# Mutating a helical minibinder against a DUF4268 domain

How can a helical protein grip a surface that mixes positive charges, aromatic rings and exposed backbone? Lysine and arginine offer charged tips but also greasy stems, while backbone groups need precisely placed hydrogen-bond partners. A site on a DUF4268 domain-containing protein from Bacteroidota posed this problem to a 93-residue minibinder.

Target: MFSREEKKQLNTLFFQQFTQHMSSHKIVGGGGKNWDAYKTGIKGLYFRILTQPKVTLAIDLQFKDESIRELVYDQFCELRRLLASEWNEEPVYEKNTVYISGEPLSRISVSLDQVYFYNQEQWPEIMEWLEHKLVGLDSFWDTTGDILKDLVR

Starting binder: QRRREIREEFYQIFFRMLENLANENGLDFEEEEDLEELSEYDLEELEQLAQQFEELAEEDEDDEDFVYYMIMNQLEQLVMDIIDDFIERRERQ

This is the structural model for those sequences.
């Protein structure tokens, strides 16, 4: 139903509105001020907002050294109760998967079911969900980020 | 010529992403010749990302990793849109 140009325009509009939606929150765990381009402070460790096939917030581990990727993944597993508490749900843990480019990836994620990103009527629900998950993830990172930084040093 | 090599790398990443996502969706990338035909709009967007990728090689190393991550996220979205559009067209035949 949507052309590629329409999808790009909607994507741009969504994140413009989302930036405004998040304006009452201040990042405390990471660097910078941008919720949709979160700076974790660790090369190879990224927080991603994915819009398809499901709206998803993901912690992506893409360290070039596989031993470091597995070590960091295991540390996240040790911290799973804290993350589940901050997100108010149990995330999906994938130790060995691949990024779309074919690179090895470990991923920990939560998804919002039964929404469609380009349905503007659902944007209030999607933004509220992302707000909750991002603020929780930021709080998690504020508590644990130094542990992870020490681990990869 | 170093810019040409960097640009070629970017397009190789793009086609690798396209092939991988097509295969994940049950499309045979090698048998779907129309899948590799890009619209003028797609080519313009791809060229903009390629330019950003080239400029990354000229930036200070301090932010290189983060900018690379941002470019890859945008490329992934483009690839997903291409595959979704192709699937939608196939379903109408």
């Amino acid at each position: 139903m949507f052309s590629r140009e329409e999808k790009k325009q909607l994507n741009t509009l969504f994140f413009q509105q989302f930036t405004q939606h998040m304006s009452s929150h201040k990042i405390v765990g990471g660097g910078g001020k941008n919720w949709d381009a979160y700076k974790t402070g660790i090369k190879g460790l990224y927080f991603r907002i994915l819009t398809q096939p499901k709206v998803t917030l993901a912690i992506d581990l893409q360290f070039k050294d596989e031993s470091i990727r597995e070590l960091v993944y295991d540390q996240f597993c040790e911290l799973r109760r804290l993350l589940a508490s901050e997100w108010n749900e149990e995330p999906v843990y994938e130790k060995n998967t691949v990024y779309i480019s074919g690179e090895p990836l470990s991923r920990i994620s939560v998804s919002l079911d039964q929404v469609y990103f380009y349905n503007q009527e659902q944007w209030p629900e999607i933004m509220e969900w992302l707000e909750h998950k991002l603020v929780g993830l930021d709080s998690f990172w504020d508590t644990t980020g130094d542990i992870l930084k020490d681990l990869v040093r | 010529q170093r810019r040409r090599e960097i640009r070629e790398e970017f397009y190789q990443i793009f086609f690798r992403m396209l092939e991988n996502l097509a295969n994940e969706n049950g499309l045979d990338f090698e048998e779907e010749e129309d899948l590799e035909e890009l619209s003028e709009y797609d080519l313009e967007e791809l060229e903009q990302l390629a330019q950003q990728f080239e400029e990354l090689a000229e930036e200070d190393e301090d932010d290189e990793d983060f900018v690379y991550y941002m470019i890859m996220n945008q490329l992934e979205q483009l690839v997903m849109d291409i595959i979704d559009d192709f699937i939608e067209r196939r379903e109408r035949q």

Every structure and binding outcome here came from computer prediction, and none was measured.

The binder's first helix lay against the target loop around Ile100, its second faced the target's N-terminal helix, and its third ran across the site. Each round was compared with the reference, the best design up to that point. Mutated positions always belong to the binder.

## Round 1: Asn20 to Lys, Leu21 to Ile

Incorporating Asn20 to Lys and Leu21 to Ile reduced predicted affinity sharply. In the first helix, Asn20 had hydrogen-bonded to the backbone of target Ile100, while Leu21 rested against that residue. The variant could not be placed reliably on the target and was discarded. A long lysine or a β-branched isoleucine may have spoiled a close fit.

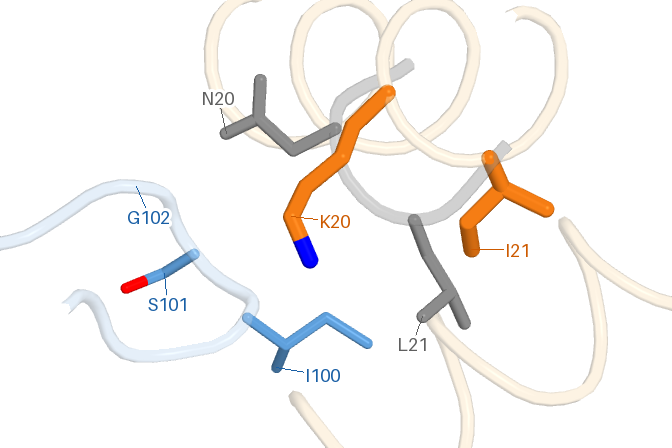
Asn20 to Lys and Leu21 to Ile near target Ile100, Ser101 and Gly102, with old side chains gray, new ones orange and target residues blue. Dashes in these pictures mark polar contacts in a single prediction; a bond that most other predictions lack is treated as absent in the text.

## Round 2: Asp65 to Ala, Tyr69 to Arg

When Asp65 became Ala and Tyr69 became Arg, modelled binding went down steeply. These third-helix residues had hydrogen-bonded to target Tyr46 and the backbone of target Phe47, respectively. No trustworthy binding mode emerged, so the reference stood. Alanine lacks a polar side chain, and arginine might have been repelled by target Arg48, but either mutation could have been responsible.

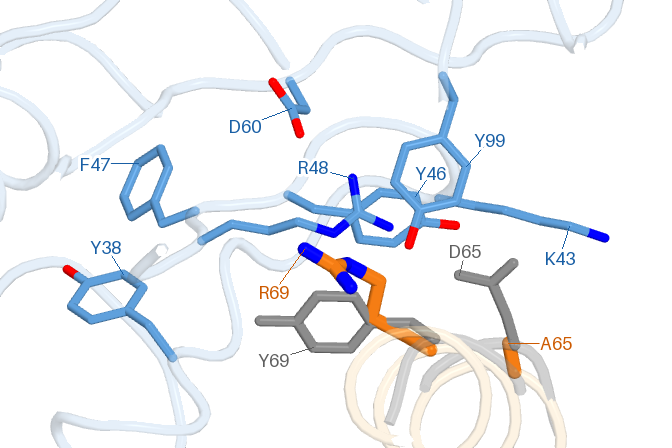
Tyr69 to Arg and Asp65 to Ala, overlaid on the earlier design's pose, near target Lys43, Tyr46, Phe47 and Arg48.

## Round 3: Met80 to Tyr

For the Met80 to Tyr variant, the predicted strength of binding grew. Methionine, in the third helix, had touched only target Gln52; tyrosine also reached Pro53 and Ile100. Binder Asp81 gained a hydrogen bond to target Tyr118. A flat, rigid ring plausibly suited this patch better than a flexible chain. Tyr80 entered the reference.

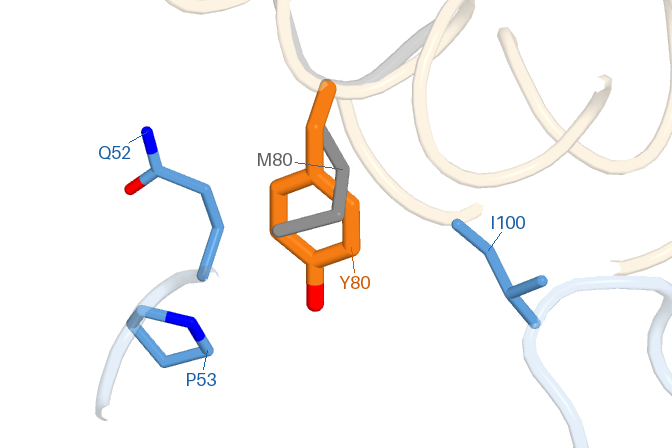
Met80 to Tyr beside target Gln52, Pro53 and Ile100.

## Round 4: Glu45 to Lys, Glu88 to Lys

Introducing Glu45 to Lys and Glu88 to Lys lowered predicted affinity. Position 45, in the second helix, lost its salt bridge to target Lys8. Lys88, late in the third helix, touched target Met1 but sat near the like charge of Lys7. Although binder Asp84 gained a bridge to Lys7, added positive charge probably suited this basic region poorly. Neither mutation was kept.

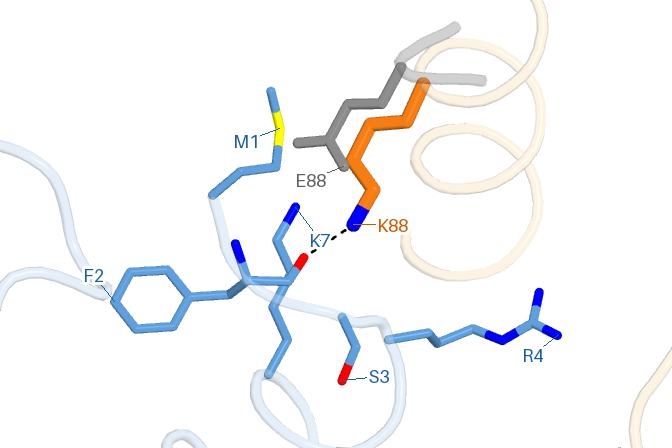
Glu88 to Lys near target Met1, Phe2 and Lys7.

## Round 5: Met17 to Gln, Asn20 to Gly

With Met17 changed to Gln and Asn20 to Gly, computed binding fell far, and the pair was dropped. Met17 had covered target Tyr99, Ile100 and Ser101. Glutamine is more polar, while glycine removes Asn20's hydrogen-bonding amide and tends to destabilize helices. The variant's placement was too uncertain to show which mattered.

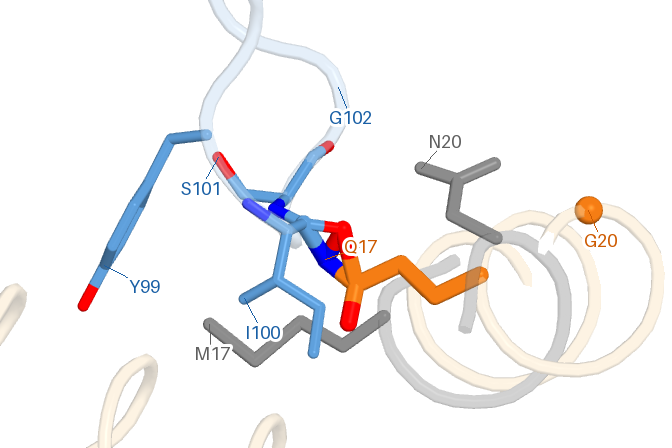
Met17 to Gln and Asn20 to Gly near target Tyr99, Ile100 and Ser101.

## Round 6: Tyr41 to Glu, Asp81 to Ile

For the variant combining Tyr41 to Glu and Asp81 to Ile, modelled binding strengthened. Ile81 traded aspartate's hydrogen bond with target Tyr118 for packing against Arg4, Lys7 and Lys8, presumably using their hydrocarbon stems. Glu41, in the second helix, looked less helpful, losing tyrosine's contact with Lys8 and sitting near negatively charged target Glu5. Binder Glu61 also gained a salt bridge to target Lys43. Credit could not be divided, and both mutations were carried forward.

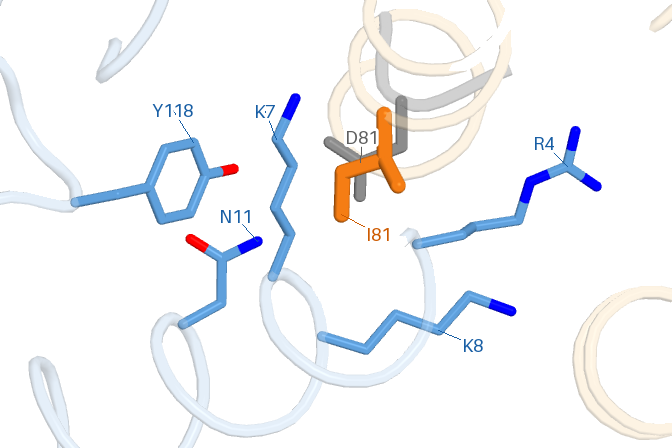
Asp81 to Ile among target Arg4, Lys7, Lys8 and Tyr118.

## Round 7: Glu45 to Leu, Asp65 to Pro, Tyr80 to Phe

Incorporating Glu45 to Leu, Asp65 to Pro and Tyr80 to Phe reduced expected affinity. Phe80 preserved all of tyrosine's contacts. Leu45, however, gave up the bridge to target Lys8, and Pro65 lost both packing and hydrogen bonding with target Tyr46. Those losses seemed the likelier causes. The reference was unchanged.

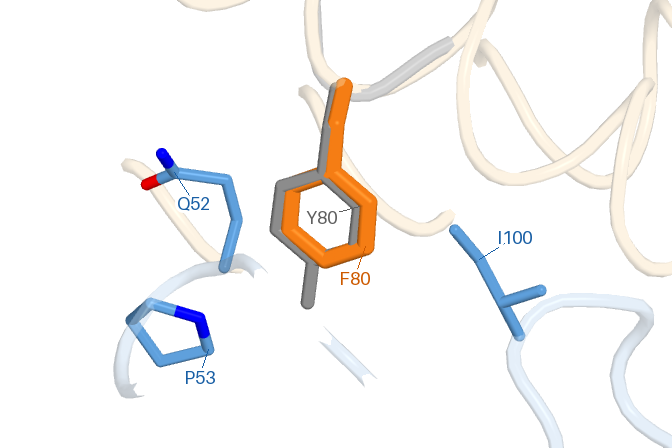
Tyr80 to Phe beside target Gln52, Pro53 and Ile100.

## Round 8: Asn73 to Ile

When Asn73 was replaced by Ile, predicted binding dropped severely. From the middle of the third helix, asparagine had packed against target Arg48 and hydrogen-bonded to it. Isoleucine only grazed Arg48 and Tyr99. A branched, nonpolar side chain apparently fitted badly beside this charged group, and Asn73 stayed.

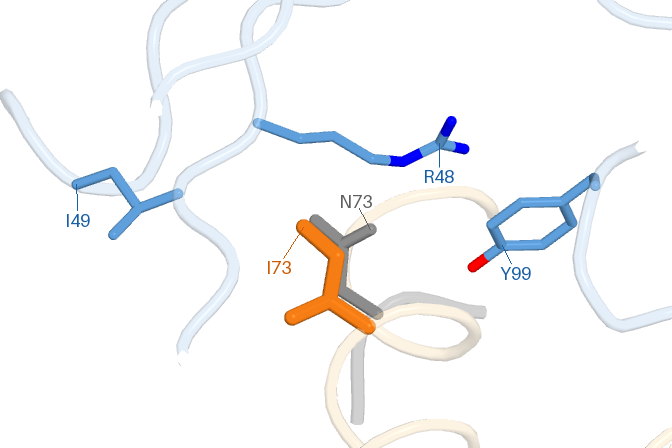
Asn73 to Ile near target Arg48 and Tyr99.

## Round 9: Asp42 to Glu, Asp60 to Asn, Met72 to Ser

For the Asp42 to Glu, Asp60 to Asn and Met72 to Ser variant, the computed strength of binding rose. Glu42 kept the salt bridge to target Arg4 and lost the one to Lys8, but escaped the like charge of Glu5. Loop position 60 made no lasting contact in either form. Ser72 still touched target Tyr99, but exchanged a backbone hydrogen bond with it for a hydrogen bond to Arg48.

Elsewhere, some contacts lapsed, while binder Arg16, Asp65 and Tyr68 gained contacts with target Ser101, Gly44 and Tyr46, respectively. Less repulsion and another partner for Arg48 may both have helped. All three mutations joined the reference.

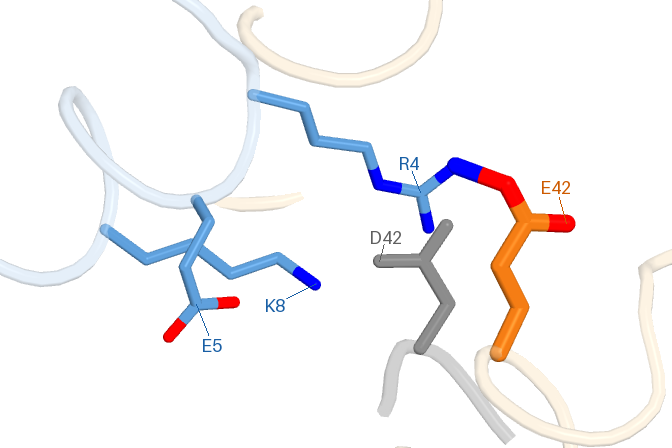
Asp42 to Glu near target Arg4, Glu5 and Lys8.

## Round 10: Phe66 to Ala, Tyr80 to Arg

Adding Phe66 to Ala and Tyr80 to Arg weakened predicted affinity. Phe66 had lain against target Ala37 and Lys39, which alanine failed to reach, and binder Met70 also lost touch with Ala37. Arg80 retained only target Gln52. Removing two rings probably cost too much packing, and the variant was set aside.

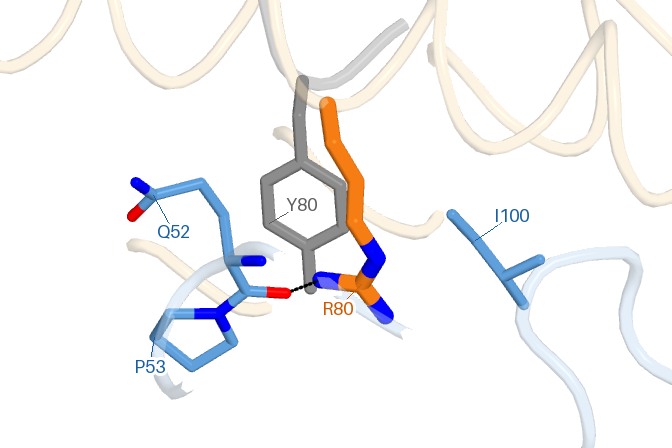
Tyr80 to Arg beside target Gln52, Pro53 and Ile100.

## Round 11: Glu76 to Thr, Asp84 to Glu

With Glu76 changed to Thr and Asp84 to Glu, modelled binding stayed about level. The shorter Thr76 lost a hydrogen bond to target Tyr99 and only brushed Ile100, while Glu84 maintained the bridge to Lys7. The lost bond seemed dispensable here, but the reference stood.

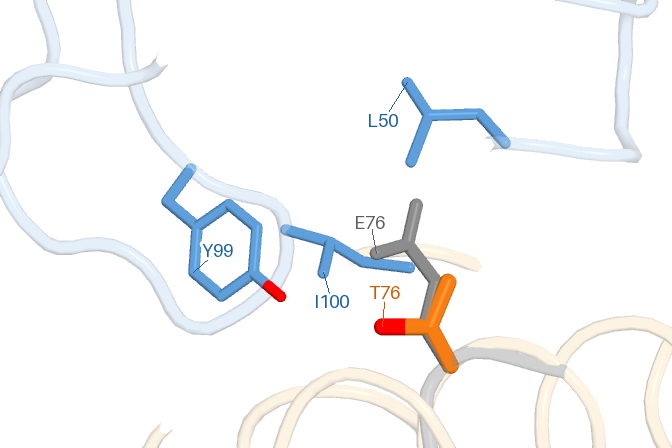
Glu76 to Thr near target Leu50, Tyr99 and Ile100.

## Round 12: Ile81 to Val, Ile82 to Val

For the Ile81 to Val and Ile82 to Val variant, the predicted strength of binding persisted. Val81 kept target Arg4 and Lys7 but lost Lys8, and Val82 scarcely reached Arg4. Slightly smaller hydrophobic groups apparently sufficed. Neither was adopted.

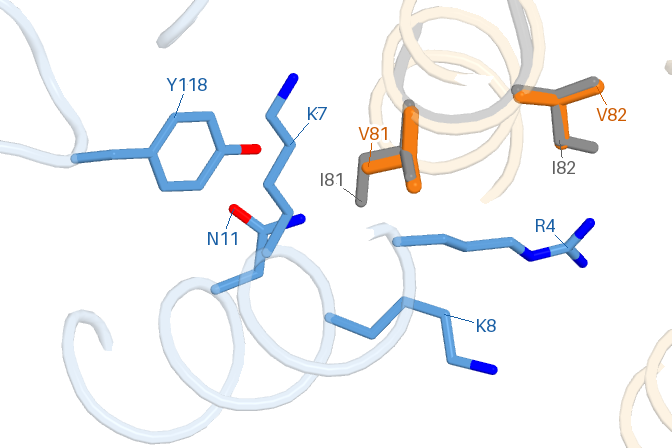
Ile81 to Val and Ile82 to Val near target Arg4, Lys7 and Lys8.

## Round 13: Tyr80 to His, Ile81 to Val

Incorporating Tyr80 to His and Ile81 to Val scarcely altered expected affinity. Val81 touched all three of isoleucine's partners this time. His80 touched only target Gln52, so tyrosine's wider reach could not fully explain its earlier benefit; ring shape may also have mattered. The reference remained.

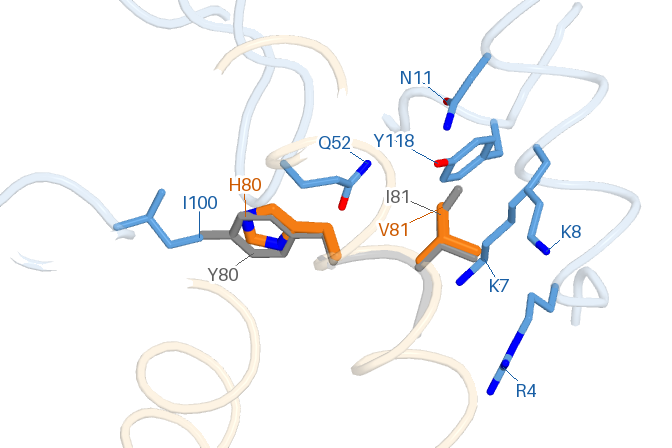
Ile81 to Val and Tyr80 to His near target Arg4, Lys7, Lys8, Gln52 and Ile100.

## Round 14: Ile71 to Val

When Ile71 became Val, computed binding stayed put. Neither side chain made steady contact with the target from this third-helix position, which probably explained the indifference. Ile71 was retained.

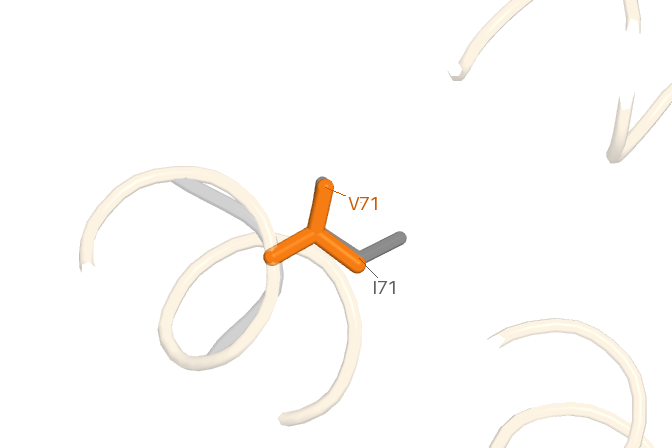
Ile71 to Val, with no target residue close enough to draw.

## Round 15: Asp84 to Glu

For Asp84 to Glu alone, the modelled strength of binding held. Both acids formed a salt bridge with target Lys7, whose flexible chain could presumably accommodate either length. Asp84 stayed.

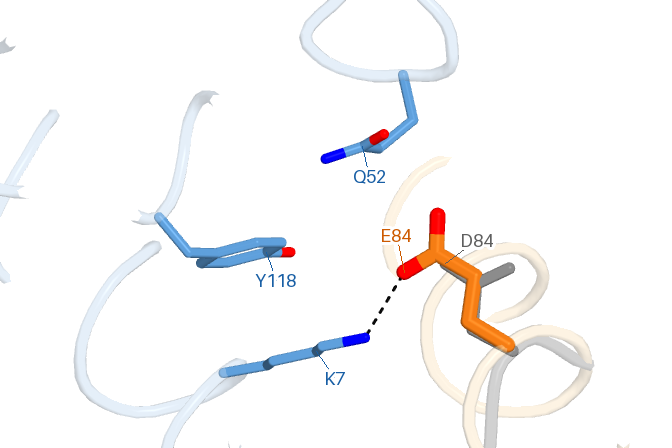
Asp84 to Glu near target Lys7, Gln52 and Tyr118.

## Round 16: Tyr69 to Asn, Asn73 to Gln, Gln77 to Asn

Incorporating Tyr69 to Asn, Asn73 to Gln and Gln77 to Asn left predicted affinity about the same. Asn69 lost tyrosine's hydrogen bonds to the backbone of target Tyr38 and Phe47 but formed one to Arg48. Gln73 still packed against Arg48, though both it and binder Ser72 lacked the earlier hydrogen bonds there. Asn77 bonded to target Thr51, where glutamine had not. The new bonds may have offset the losses, but the reference was not replaced.

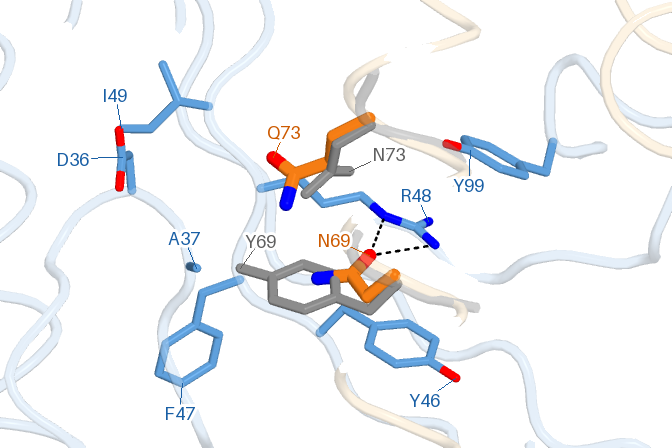
Tyr69 to Asn and Asn73 to Gln near target Ala37, Tyr46, Phe47 and Arg48.

## The final design and what the target wants

The best design came from round 9 and carried Glu41, Glu42, Asn60, Ser72, Tyr80 and Ile81. Its interface was modelled with confidence, and its predicted binding far exceeded that of the start.

Final binder: QRRREIREEFYQIFFRMLENLANENGLDFEEEEDLEELSEEELEELEQLAQQFEELAEENEDDEDFVYYMISNQLEQLVYIIIDDFIERRERQ

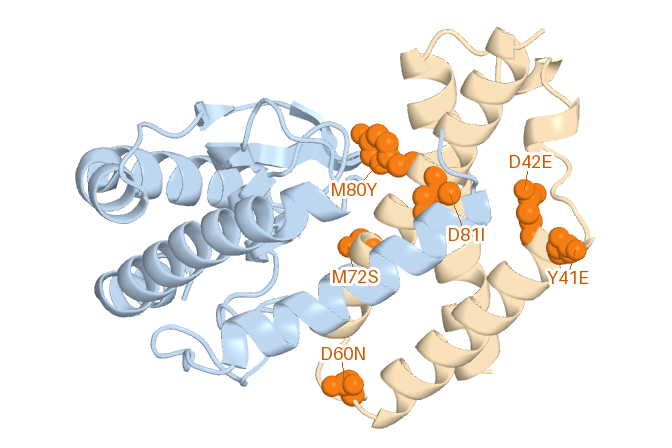
The final complex, with the target pale blue, the binder pale orange and side chains that differ from the start as orange spheres.

Around target Ile100, the predictions favored keeping binder Met17 and Leu21 for packing and Asn20 for a backbone hydrogen bond, although these were only tested in pairs. Near target Tyr46 and Ala37, they favored the hydrogen-bonding Asp65 and the bulky Phe66. Target Arg48 appeared to want polar neighbors, such as binder Ser72 and Asn73, with some freedom over which supplied the hydrogen bond.

Beside target Gln52, the predictions favored a ring at binder position 80, with tyrosine the best supported. At the target's basic N-terminal helix, they favored acids at binder positions 42, 45, 84 and 88, together with isoleucine or valine at 81. They argued against adding lysines in that region, placing isoleucine at 73, or disturbing the first helix's hold on Ile100.